# Side-chain edits in a minibinder against a C40 family peptidase

Target, a C40 family peptidase from Actinomyces sp. HMSC065F11: GLVVRVYADLGKPLNVRTAHQIITQAGTPIDQSALQPGDLIGFATPGSGHYHHIGIYAGKDPGGNRLMIHAPNVGGHVEQVPLDTAYWLGMQWQAVRI

Starting binder, 84 residues: MSRSELLSKFIKALKRFAKRRKSGTDPKPDKEPEKDFKALADEFDAQGINGKKPLKEMLKAMDKDPEEFIAFFIKFLKLLRRAA

Folding the sequences together gives this model.
Amino acid sequence: GLVVRVYADLGKPLNVRTAHQIITQAGTPIDQSALQPGDLIGFATPGSGHYHHIGIYAGKDPGGNRLMIHAPNVGGHVEQVPLDTAYWLGMQWQAVRI
Amino acid sequence: MSRSELLSKFIKALKRFAKRRKSGTDPKPDKEPEKDFKALADEFDAQGINGKKPLKEMLKAMDKDPEEFIAFFIKFLKLLRRAA
């Protein structure tokens, strides 16, 4: 009813803002070499085909290292991390621009 | 101000917030991240962009609900795209 409509208007989970839905439905795919600050990056365990995590590309530091802002998990806090690490690059990932 | 410049300011505000949370203390008082986002909302208002509510809701979610944080960030990006 009305509660459902209000949540949809605020972007709440009726349209389900999971990492997978955002990466597969919300924007224009962006090649990994063409990232710009504000692009969303989704991560999937290799072979799973399911994006389970999402971050915000934050540009590069002065040394040219790519940075991402994310909230690691429920109870975690927003943090900035290097994108070019074995952990993140070992996942299947896809960027979108909204 | 261009969409790219507004987005850059937004990302800088997020970076500043993330840095404070990671270090646990601020070496000297800077303006709170909430003040950075409020200043950004005022810039949107000056350009006729209705961004106050999405930014306010995003701030409420930043340390409590990662999915809501991202959802409101996306809403902000959509408003920013329409402003450009």

The site centres on a hydrophobic patch of target strand residues, including Leu40, Ile54, Ile56 and Ile69. Binder helix 1 reaches from target Pro37 to Val78 and Gln80, while helix 4 runs from target Ala71 to Ile22 and Ile98. All structures and effects described here come from computational prediction, and none is measured.

(1) The starting design, as the current lead, receives R3L, L14Q, F69Y and F73Y. Binder Arg3 hydrogen-bonds to the target Ile98 backbone, Leu14 grazes the patch, and both phenylalanines rest on target Ile56. Predicted binding is greatly reduced, and the variant cannot be reliably placed. Three new polar groups facing hydrophobic surface are a plausible cause.

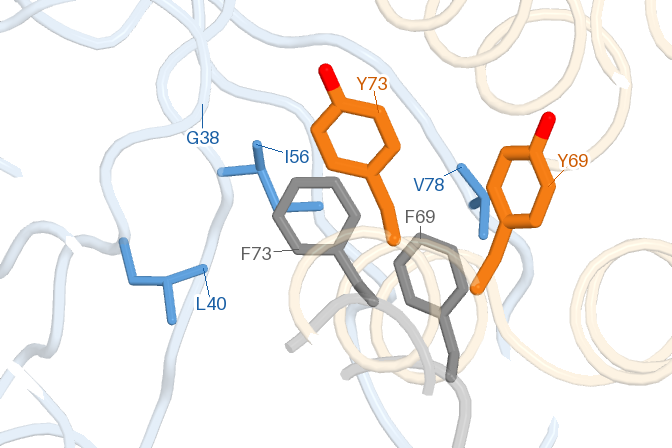
F73Y and F69Y overlaid on the lead's pose, with old side chains gray, new ones orange, and target Gly38, Leu40, Ile56 and Val78 blue. Here and below, any dashes link polar atoms that lie close in one sampled model; the description keeps to bonds found in a majority of the models.

(2) L14K, K22R, L77R and R81L replace binder Leu77, which lies against target Ile98, and three residues with only glancing contacts. The variant ranks far worse. Its binding mode is uncertain, perhaps because positions 14 and 77 now present charges to target isoleucines.

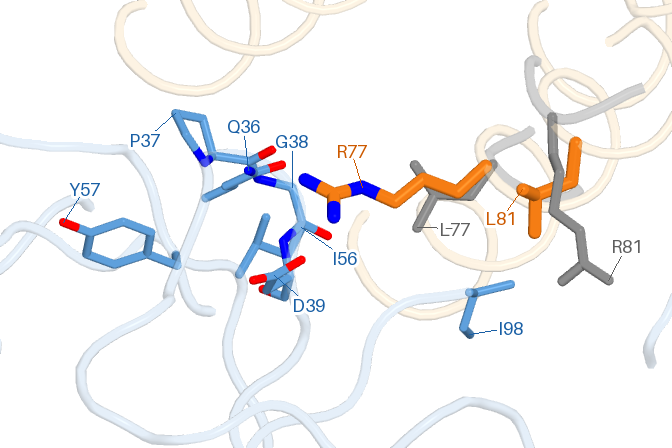
L77R and R81L overlaid on the lead's pose, near target Pro37, Gly38 and Ile98.

(3) L14V, K15V, K75W and R81F are combined. Of the old residues, Lys15 is most engaged, meeting target Gln80 and hydrogen-bonding to the target Ala58 backbone. Predicted affinity decreases. Both valines reach target Ile69, but the binder shifts, losing that bond and some packing against target Val78 and Ile54, which may outweigh the gain.

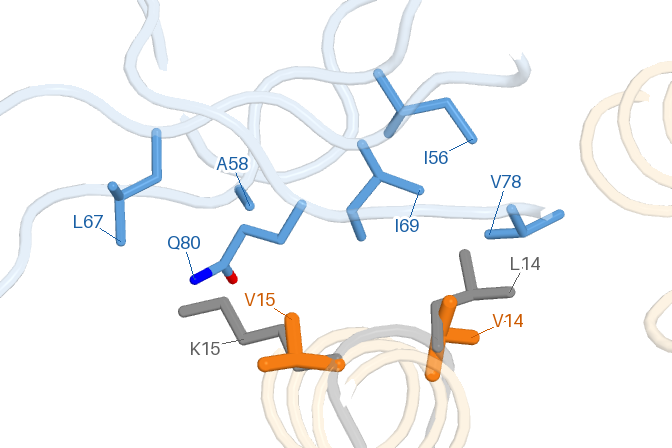
K15V and L14V beside target Ala58, Ile69 and Gln80.

(4) This variant carries L14I, M62L, E68R and I70F. In the lead, Met62 contacts target Val78, and Ile70 contacts target Ile54 and Ile56. Predicted binding is essentially unchanged, so the lead stands. Binder Ile14 meets target Ile69 and Phe70 reaches target His70, while contact with target Val78 thins. The patch still faces hydrophobic side chains, and gains and losses may cancel.

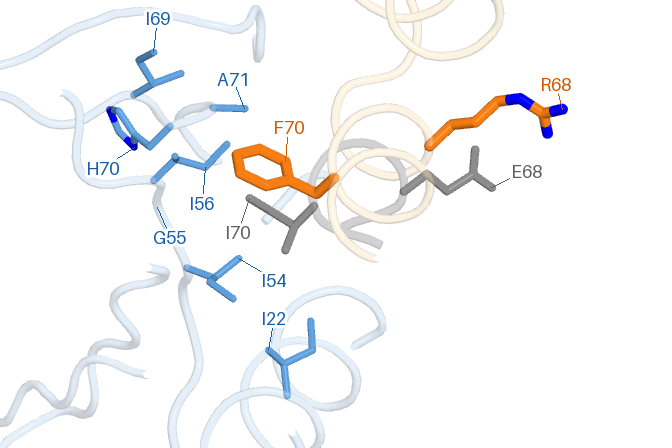
I70F and E68R with target Ile54, Gly55, Ile56 and His70.

(5) A18Y, M62D, P66R and K75R come next. Binder Ala18 and Met62 adjoin target Val78, Pro66 touches target Ala71, and Lys75 has no steady partner. The set is predicted to weaken binding sharply and yields no dependable pose. A bulky ring and a carboxylate beside target Val78 could each be disruptive.

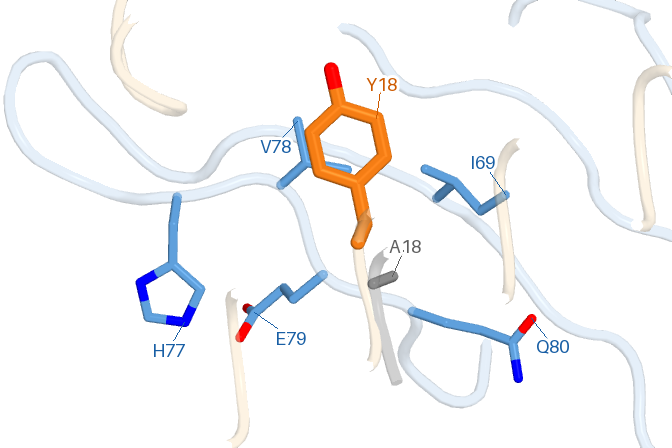
A18Y overlaid on the lead's pose, near target Val78, Glu79 and Gln80.

(6) R3Y, K53I, P66Y and F73M alter, among other contacts, those of binder Pro66 with target Ala71 and binder Phe73 with target Gly38, Leu40 and Ile56. Predicted affinity decreases steeply, leaving the placement unresolved. Trading the central ring for a flexible chain may contribute, though that edit is not isolated.

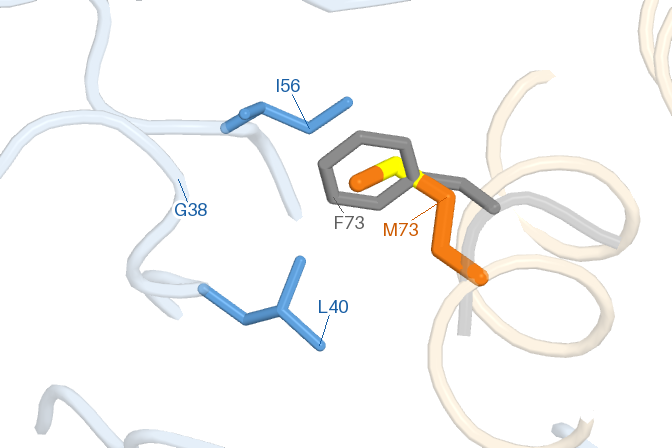
F73M overlaid on the lead's pose, facing target Gly38, Leu40 and Ile56.

(7) The edits are L14P, F17N, A18V and K75F. Binder Phe17 and Ala18 both lean on target Val78, with Leu14 a turn earlier in the helix. Predicted binding is much reduced, and no reliable complex emerges. Proline lacks the backbone NH that a helix needs, so it may distort helix 1.

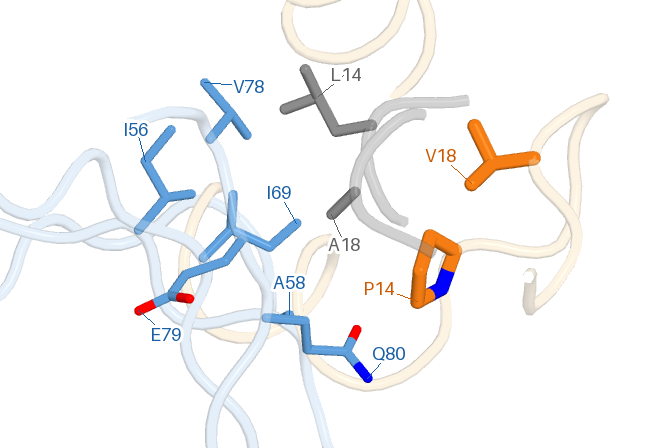
A18V and L14P overlaid on the lead's pose, near target Ile56, Ile69 and Val78.

(8) K53D, E57R, A71N and I74V change three residues without steady contacts, plus Ile74, which sits among target Ile22, Leu40 and Ile98. The variant ranks better and becomes the current lead. Binder Asn71 meets target Val16 and hydrogen-bonds to the target Arg17 backbone, while Val74 retains target Ile22 and Ile98. The added polar contact at the rim may explain the gain.

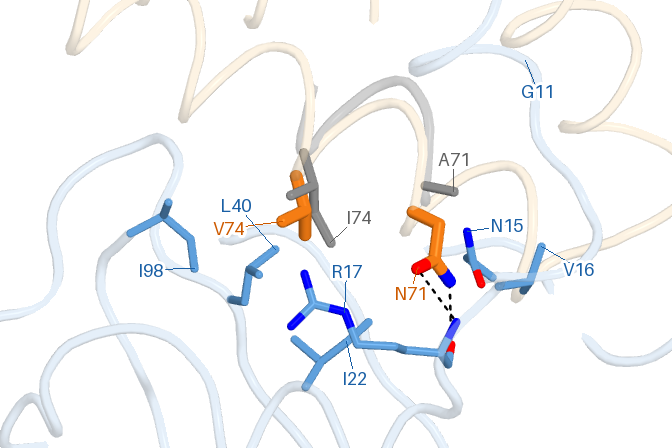
I74V and A71N with target Val16, Arg17, Ile22 and Ile98.

(9) A18I, P29A, P66R and L77V are applied to variant 8, where binder Ala18, Pro66 and Leu77 touch target Val78, Ala71 and Ile98, respectively. Predicted affinity increases, and all four edits are carried forward. In a shifted pose, binder Ile18 extends to target Ile69, and Arg66 hydrogen-bonds to the backbone of target Pro72 and Asn73. Binder Arg21 and Asp63 also gain hydrogen bonds, to target Val78 and His77. Fuller packing and a better-held loop probably help, although P66R also appears in variant 5 and so does not ensure a gain.

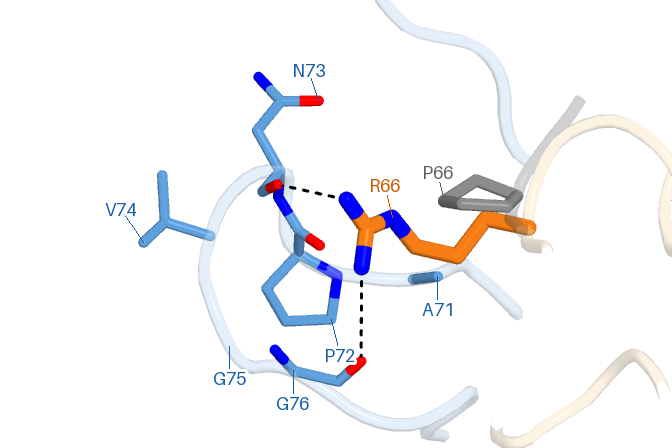
P66R beside target Ala71, Pro72 and Asn73.

(10) I11T, R21A, N50Y and N71Q follow. Binder Ile11 and Asn50 contact target Pro37 and Tyr7, while Arg21 and Asn71 bond to the target backbone at Val78 and Arg17. These edits are predicted to diminish binding greatly. No trustworthy pose results, but alanine cannot make arginine's side-chain bond, and threonine offers less hydrophobic surface, so both are possible causes.

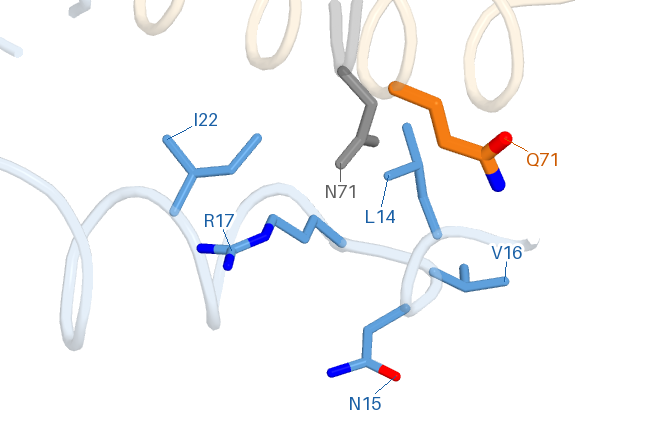
N71Q near target Leu14, Val16 and Arg17.

(11) The variant combines R3Y, K15V, P54L and N71K. Binder Lys15 and Asn71 bond to the target backbone at Ala58 and Arg17, Pro54 touches target Leu10, and Arg3 now has no steady partner. Predicted binding is improved, making this the current lead. Both bonds disappear, with Val15 resting on target Gln80 and Lys71 on target Thr18. The binder moves so that its Leu7, Leu14 and Arg21 engage target Gly38, Ile69 and His77, and this reseating may supply the benefit. K15V is also in variant 3, so context appears to matter.

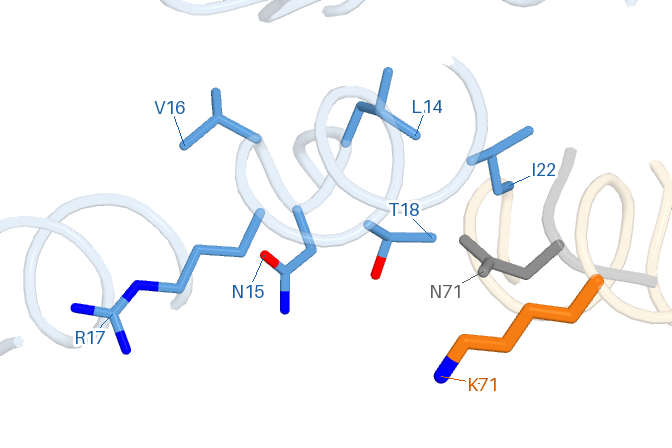
N71K near target Val16, Arg17 and Thr18.

(12) I18V, R21E, D63E and K64A are made in variant 11. Binder Ile18 contacts target Ile69, and Arg21 and Asp63 both hold target His77 and the Val78 backbone. The result ranks far worse. Binder Val18 no longer reaches target Ile69, Glu21 has no steady contact, and Glu63 only brushes target His77. Loss of the polar network is a likely cause.

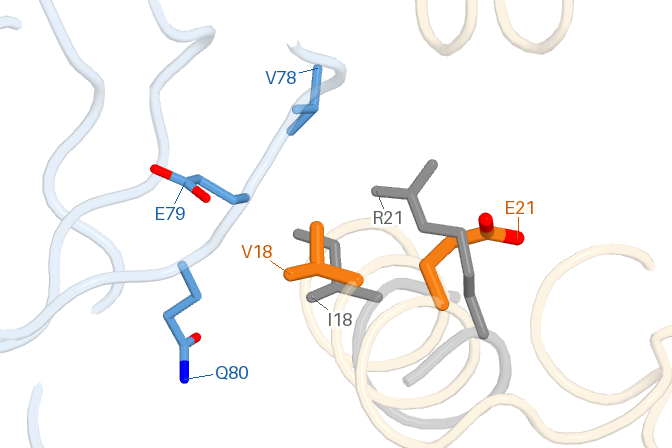
I18V and R21E beside target Val78, Glu79 and Gln80, with the lead superposed on the variant's pose.

(13) I11F, R66F, E67F and V77A replace two aliphatic residues touching target Pro37 and Ile98, along with Arg66 and Glu67, which hydrogen-bond to target Asn73 and Thr18. Predicted binding is reduced. The three rings make broad contacts, but the pose shifts and binder Arg21 loses its bond to target His77. Extra hydrophobic contact apparently does not repay the lost hydrogen bonds.

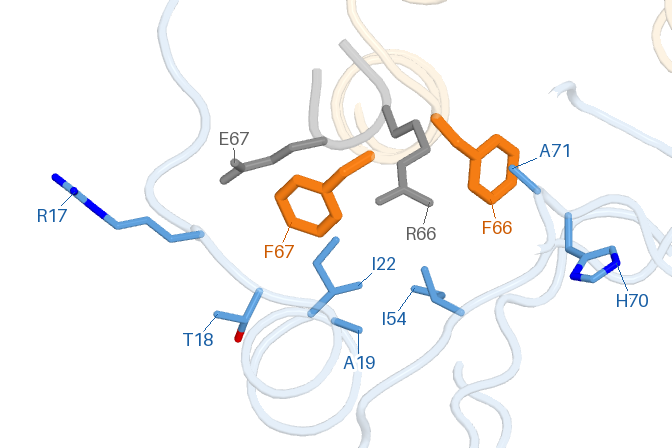
R66F and E67F with target Thr18, Ile22, Ile54 and Ala71, with the lead superposed on the variant's pose.

(14) Next are K19E, R66G, E68K and F73H. Binder Arg66 grips the target loop from Ala71 to Asn73, and Phe73 covers target Gly38, Leu40 and Ile56. The combination is predicted to weaken binding. Binder Gly66 and His73 bond to the target backbone at Gly76 and Gly38, but the arginine's bonds and the ring's contact with target Leu40 are gone. A smaller, polar ring probably suits the patch less well.

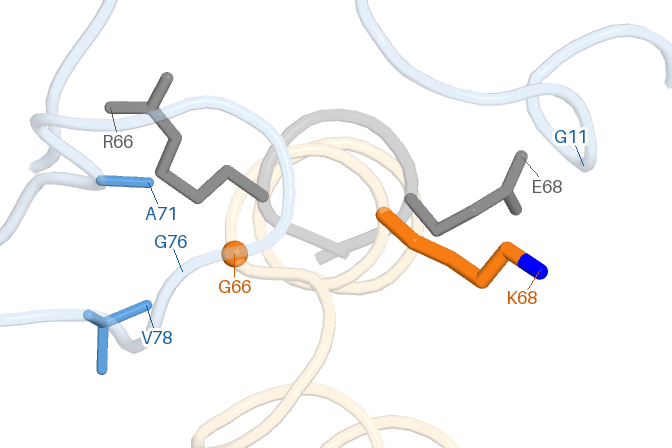
R66G and E68K near target Ala71, Gly76 and Val78, with the lead superposed on the variant's pose.

(15) A13V, V15K, K60E and V74L affect two residues without steady contacts, plus Val15 at target Gln80 and Val74 at target Ile22 and Ile98. Predicted affinity decreases sharply. Binder Lys15 regains its bond to target Ala58 and Leu74 keeps the same partners, so local contacts do not explain the drop. It may stem from a shift that pulls binder Arg21 off target His77 and breaks the bond from binder Asp63 to target Val78.

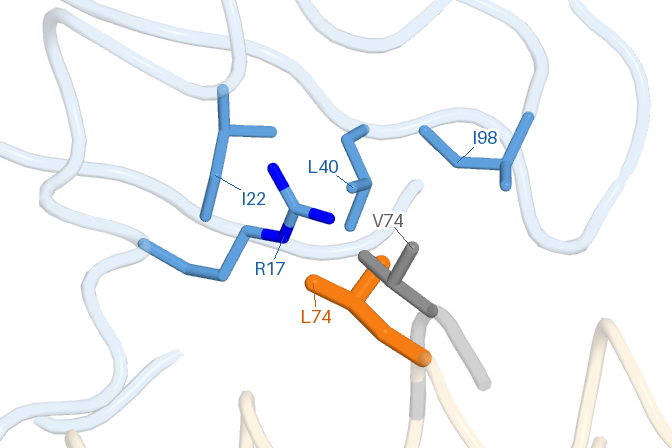
V74L among target Ile22, Leu40 and Ile98.

(16) K19Y, R21S, R66L and K78Q replace lysines near target Gln80 and Ile98, and both arginines that bond to the target between Ala71 and Val78. This variant ranks far worse. Binder Gln78 still touches target Ile98, but Ser21 has no steady contact and Leu66 keeps only target Ala71. Binder Asp63 also loses its backbone bond, again suggesting that the loop's hydrogen bonds matter.

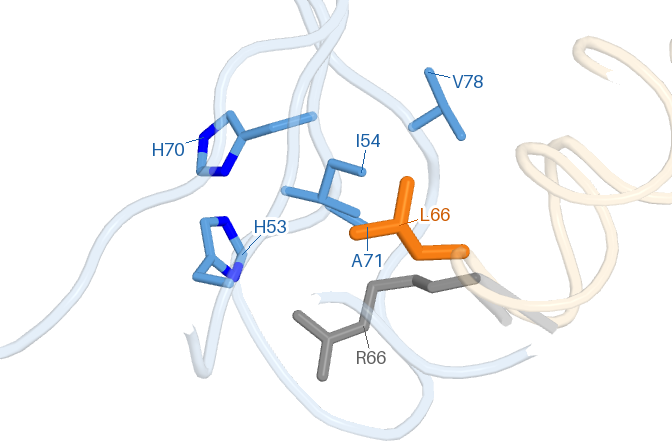
R66L near target His70, Ala71 and Val78, with the lead superposed on the variant's pose.

The best design overall is variant 11, which ranks far better than the start. It carries R3Y, K15V, A18I, P29A, K53D, P54L, E57R, P66R, A71K, I74V and L77V, and its interface is predicted with confidence.

Final sequence: MSYSELLSKFIKALVRFIKRRKSGTDPKADKEPEKDFKALADEFDAQGINGKDLLKRMLKAMDKDREEFIKFFVKFVKLLRRAA

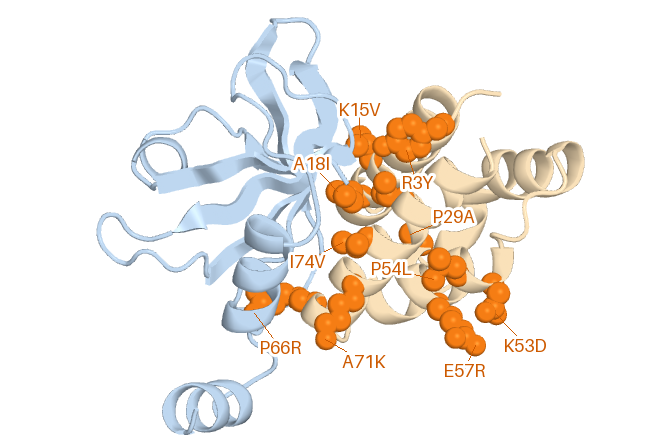
The final complex, with the target pale blue, the binder pale orange, and side chains that differ from the start as orange spheres.

Against this target, the predictions favor a hydrophobic centre bordered by hydrogen bonds, though edits made in groups leave each position's role an inference. On binder helix 1, aliphatic Leu7, Ile11, Leu14 and Ile18 cover target Gly38, Pro37, Ile69 and Val78, with Val15 beside target Gln80. On helix 4, Phe69, Ile70 and Phe73 surround target Ile56, and compact valines at 74 and 77 meet target Ile98. At the rim, the favored residues are long hydrogen-bond donors, Arg21 and Arg66, which join binder Asp63 in holding the target loop from Ala71 to Val78, while binder Glu67 bonds to target Thr18.

The predictions disfavor sets of edits that put polar or charged groups on the patch, introduce proline at binder position 14, or replace Phe73 or either loop-binding arginine. They also argue against trading rim hydrogen bonds for aromatic bulk, even where the new rings touch more of the target.